# Reshaping a minibinder against septicolysin

The target was septicolysin from Allomuricauda: MTIVEALKEKNQLVRNILELQNRISSYNCVIEGNPRAYDPKEVMAELNNTIEELISIKTRITRANQPVQEKIYRLSELKTQIRFLKNIPTTEGKAPLGKSLYSKSETYVWESSIKTQERDKSVVELGNEISKIQQELDAHNYKTTI

The starting design was a 74-residue minibinder: GYKKLTKKEAKELAKKYAKKIEEAGAPGYDDAFEAAVYEMNDMGYSADQIQKVVEAMAKEYPDLKPVAEGFYDD

The site lay on the target's helices, where hydrophobic V14 and L18 sat among charged and polar residues such as K10, N11, R15 and N22. The binder covered this stretch with its second and third helices and a loop near its C-terminus, while binder P27 reached another patch at target I72 and Y73.

All structures and binding effects described here were computed, and none was measured. Each candidate was built from the best design so far, called the parent, and compared with it.

## 1. F71H

The loop replacement F71H in the binder was predicted to weaken binding greatly. F71 had rested against target R15 and shared a backbone hydrogen bond with it, whereas the variant could not be placed reliably. Histidine is smaller and more polar, so the position probably needed phenylalanine's broad nonpolar ring.

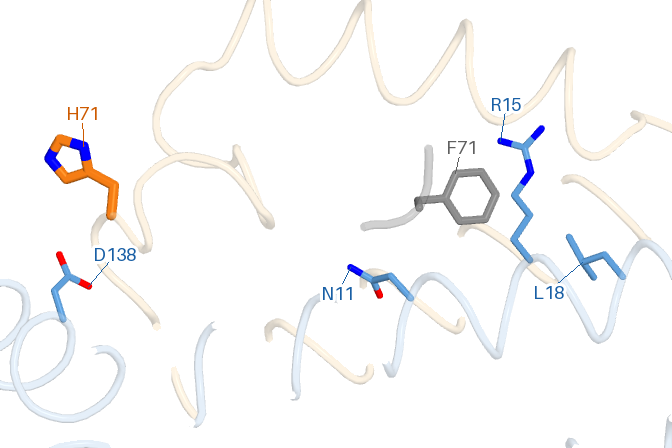
F71H laid onto the parent's pose, with the old side chain gray, the new one orange, and target N11, R15, L18 and D138 blue. In every panel, a dashed line is a polar contact in that particular model; the description keeps to bonds found in a majority of the models.

## 2. D30W and F71S

Within the binding region, D30W and F71S strongly disfavored predicted binding. D30, in helix 2, had lain against target K10, and F71 against R15. No dependable complex emerged. Losing the phenyl ring again was a plausible cause, although the bulky tryptophan may have contributed.

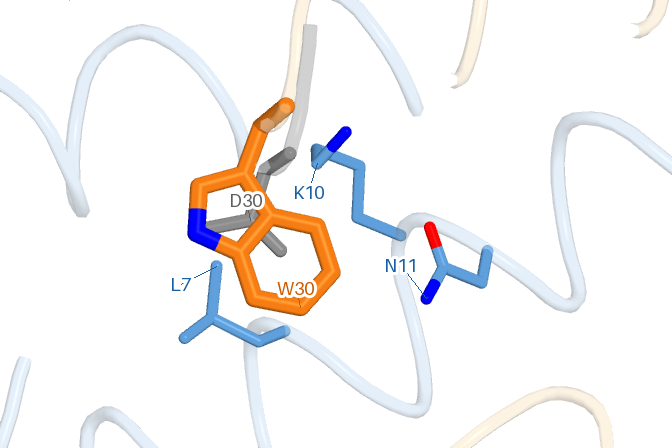
D30W beside target L7, K10 and N11.

## 3. G28F

The G28F variant was assessed next, and its modelled binding was on par with the parent's. In helix 2, glycine had made no lasting contact, and the new ring only grazed target I72 and S76. Contacts with target K10 were gained elsewhere, while others with Y73 and L18 were lost. The parent stayed.

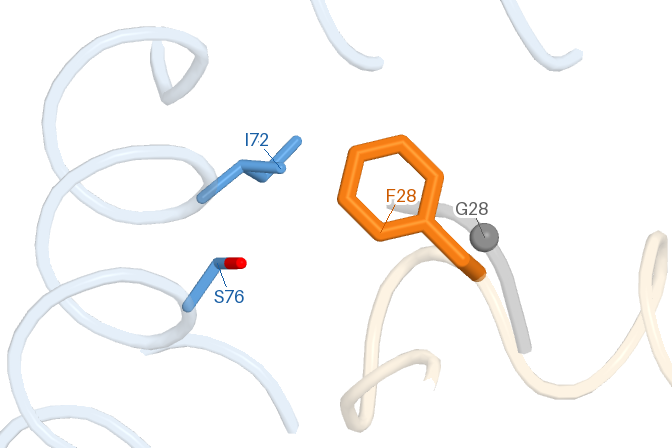
G28F near target I72 and S76.

## 4. N41Q and E69Q

In terms of predicted binding, N41Q with E69Q was an improvement over the parent. In helix 2, Q41 stayed against target L18 and added a hydrogen bond to Q21, plausibly because glutamine reaches one carbon farther. Loop residue Q69 preserved the contacts with target K8 and N11, while binder D30 and E34 gained salt bridges to K10. Both replacements were carried forward, their separate contributions unknown.

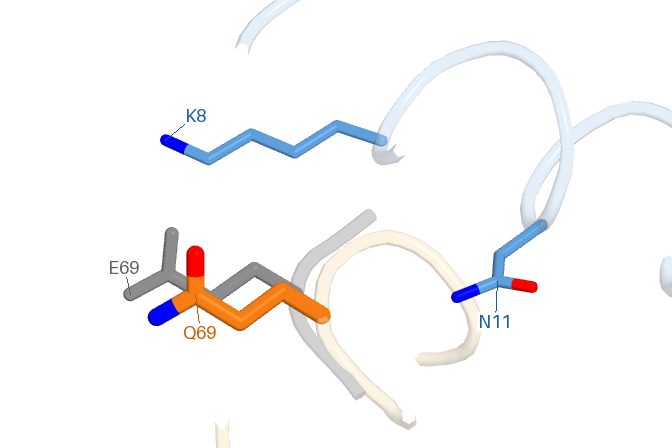
E69Q with target K8 and N11.

## 5. Y29D and F33Y

The helix 2 replacements Y29D and F33Y were predicted to weaken binding severely. Y29 had skimmed target K79 and F33 had leaned on N11, but the candidate had no trustworthy bound arrangement. The added hydroxyl may have been hard to bury, or the aspartate may have unsettled the helix.

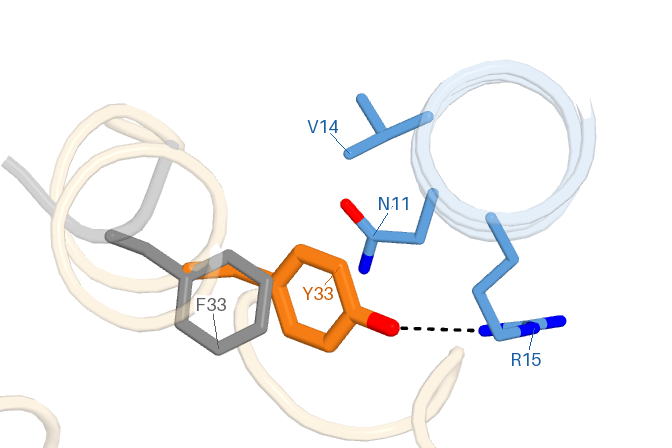
F33Y beside target N11, V14 and R15.

## 6. D30A and Q41M

D30A and Q41M, both in helix 2, had a neutral influence on computed binding. M41 still met target L18 but lost the hydrogen bond to Q21. A30 gave up the salt bridge to target K10, and binder D31 formed one instead, suggesting that neighboring acids could cover for each other. Neither replacement was kept.

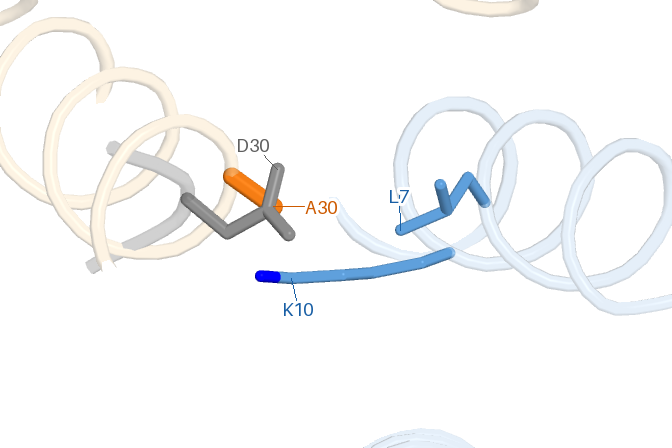
D30A near target L7 and K10.

## 7. A68Q

For the A68Q variant, expected binding was far weaker than the parent's. A68, in helix 4, had only brushed target N11, yet with glutamine the binder found no convincing placement. So faint an original contact did not explain so large a loss.

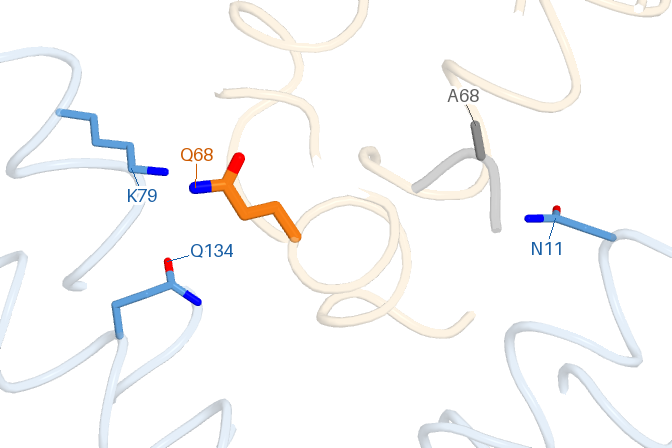
A68Q laid onto the parent's pose, with target N11, K79 and Q134.

## 8. Y2F

In modelled binding, Y2F was an advance on the parent and was kept. This loop residue traded a hydrogen bond to target N22 for packing against it. Binder I50 also reached target L18, although some contacts with K10 and R15 lapsed. Removing the hydroxyl may have let the ring settle better, since a hydrogen bond pays little when water can supply the same partner.

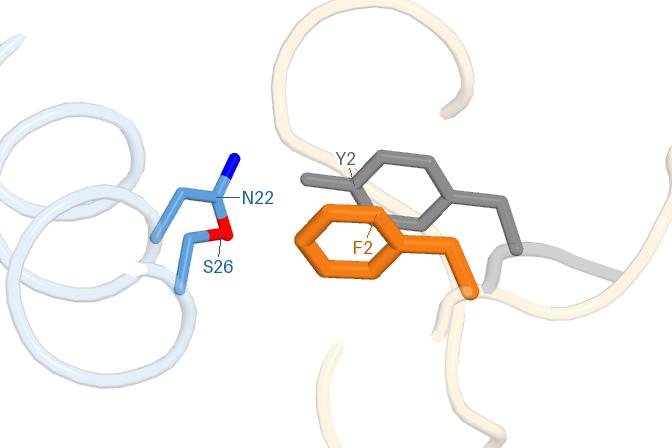
Y2F with target N22 and S26.

## 9. A26P and Y29N

Around the start of helix 2, A26P and Y29N were predicted to strengthen binding. A26 had sat against target L75, whereas P26 only skirted L75, K79 and Q134. N29 lost the tyrosine's faint contact with K79. These sparser contacts did not explain the gain, though proline may have stiffened the loop in a useful shape. The pair entered the parent.

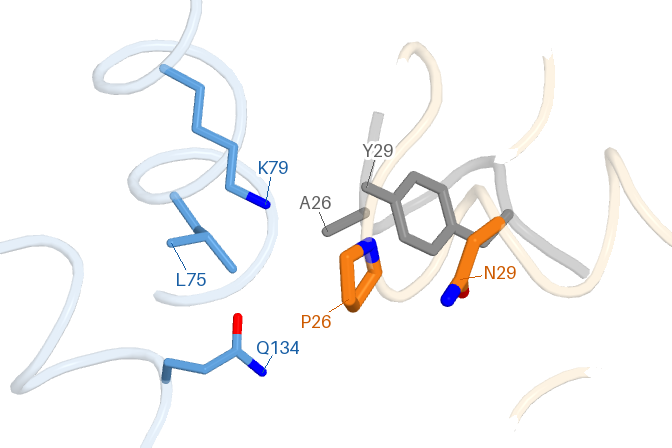
A26P and Y29N near target L75, K79 and Q134.

## 10. A68L and Q69L

At the end of helix 4, A68L and Q69L made no clear difference to predicted binding and were not adopted. L68 touched target N11 as lightly as alanine had, and L69 retained the backbone hydrogen bond to it. Such main-chain bonds can survive a change in side-chain chemistry. Leucine's acceptance at position 68 also suggested that size alone had not been glutamine's problem.

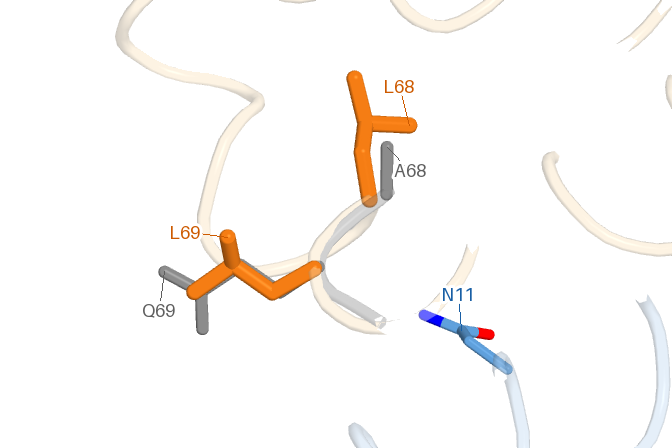
A68L and Q69L beside target N11.

## 11. A47G and A68V

The candidate carrying A47G and A68V had weaker computed binding than the parent. In helix 3, A47 had pressed on target L18, but glycine scarcely reached L18 or R15. V68 remained marginal to target N11. The missing methyl group may have mattered, and both glycine and valine suit helices less well than alanine.

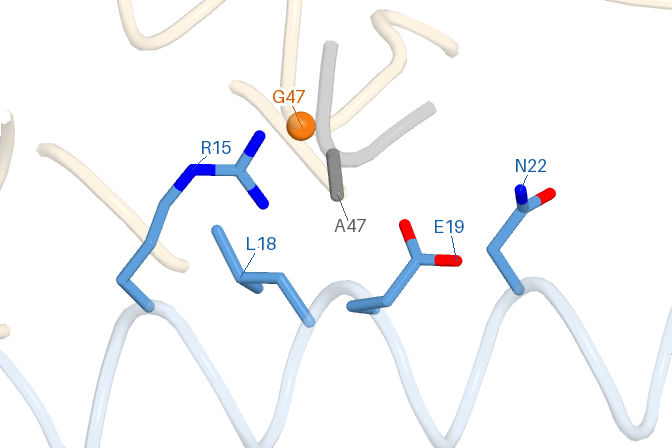
A47G with target R15, L18, E19 and N22.

## 12. P26R and A47H

For predicted binding, P26R with A47H was a large step backward. R26 formed a salt bridge to target D138, and H47 contacted E19 as well as L18. However, binder Q41 left target L18, and the salt bridge to R15 passed from binder D48 to D73. The larger side chains may have bought new contacts at the expense of the overall fit.

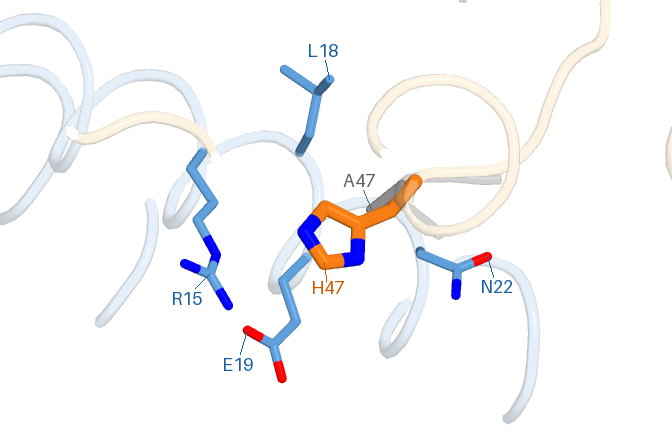
A47H with target R15, L18, E19 and N22.

## 13. P27V and S46Y

The helix 2 replacement P27V and the loop replacement S46Y were together predicted to weaken binding sharply. V27 met target Y73 in addition to I72. Y46 settled against target N22, which serine had hardly reached, while binder F2 lost its place there. Competition between the rings, or loss of proline's rigidity, could have been responsible.

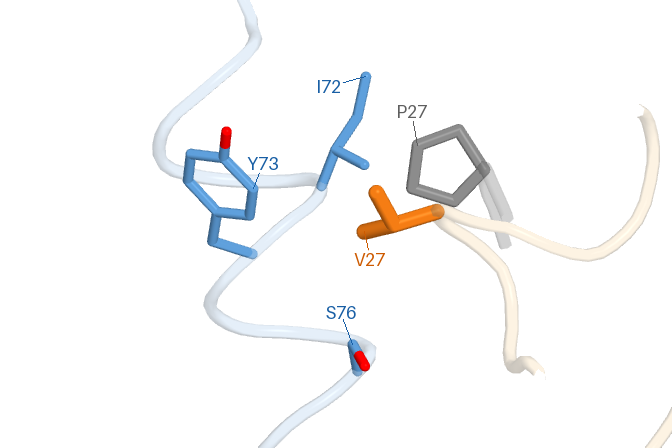
P27V with target I72, Y73 and S76, the parent laid onto the new pose.

## 14. G28F

On the current parent, G28F in helix 2 favored predicted binding and was carried forward. Where glycine had offered no stable contact, the ring now nestled against target I72, L75 and S76, a largely nonpolar patch. The same replacement had been neutral in candidate 3, so the intervening changes, perhaps nearby A26P and Y29N, appeared to have helped it fit.

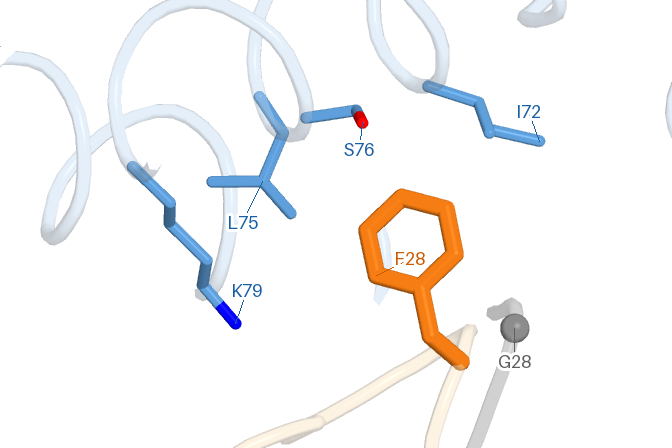
G28F with target I72, L75, S76 and K79.

## 15. A24Q

The A24Q variant showed weaker modelled binding than the parent. In helix 1, A24 had shared a backbone hydrogen bond with target K79, which dwindled to a glancing contact with glutamine. The longer side chain may have shifted the backbone out of position.

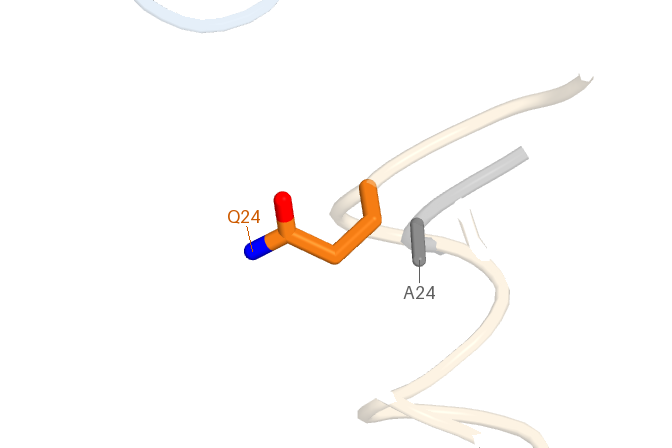
A24Q, with no target residue close enough to be drawn.

## 16. E23G and D48E

In expected binding, E23G with D48E was neither a gain nor a loss, and the parent stayed. Position 23, in helix 1, had no persistent target contact either way. In helix 3, E48 lost the salt bridge to target R15 but also escaped the like charge of E19, so the two effects may have cancelled.

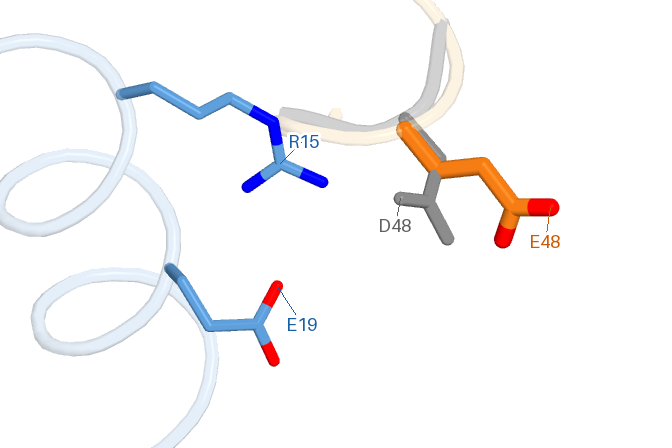
D48E near target R15 and E19.

## 17. F71M

The loop replacement F71M was predicted to weaken binding drastically. F71 had covered target R15 and L18, and the variant yielded no reliable complex. Methionine is nonpolar but flexible, which suggested that this position needed a flat, rigid shape as well as hydrophobicity.

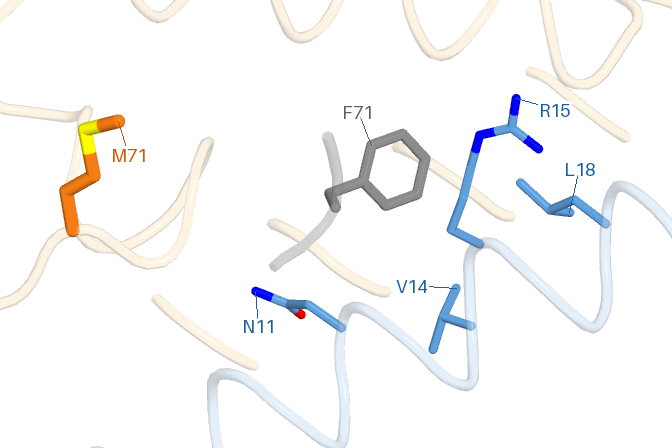
F71M laid onto the parent's pose, with target N11, V14, R15 and L18.

## The resulting design

Candidate 14 was the best overall, combining Y2F, A26P, G28F, Y29N, N41Q and E69Q. Its predicted binding was far better than the starting design's, and its interface was modelled with confidence.

Its sequence was: GFKKLTKKEAKELAKKYAKKIEEAGPPFNDDAFEAAVYEMQDMGYSADQIQKVVEAMAKEYPDLKPVAQGFYDD

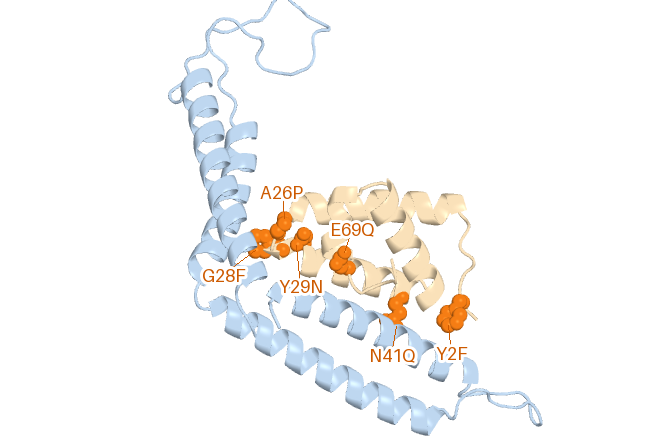
The whole final complex, with the target pale blue, the binder pale orange, and side chains that differ from the start as orange spheres.

## What this target wants from a binder

The predictions favored largely nonpolar cover for target L18, supplied by binder V37, Y38, A47, I50 and F71, with Q41 also reaching target Q21. They favored phenylalanine at binder position 71 against R15 and L18, at position 2 against N22 and, given suitable neighbors, at position 28 against I72, L75 and S76.

Polar contacts surrounded this core. The binder's acidic D30 and E34 paired with target K10, E34 also with K58, and binder Q51 hydrogen-bonded to R15. Backbone hydrogen bonds tied binder V67, Q69 and G70 to target N11 and Q12, and binder A24 to K79. The salt bridges from binder positions 30 and 48 appeared dispensable.

The predictions argued against replacing F71 or putting glutamine at binder position 24 or 68. They also favored keeping P27, F33, S46 and the small A47, though less certainly, because those residues were only changed alongside others.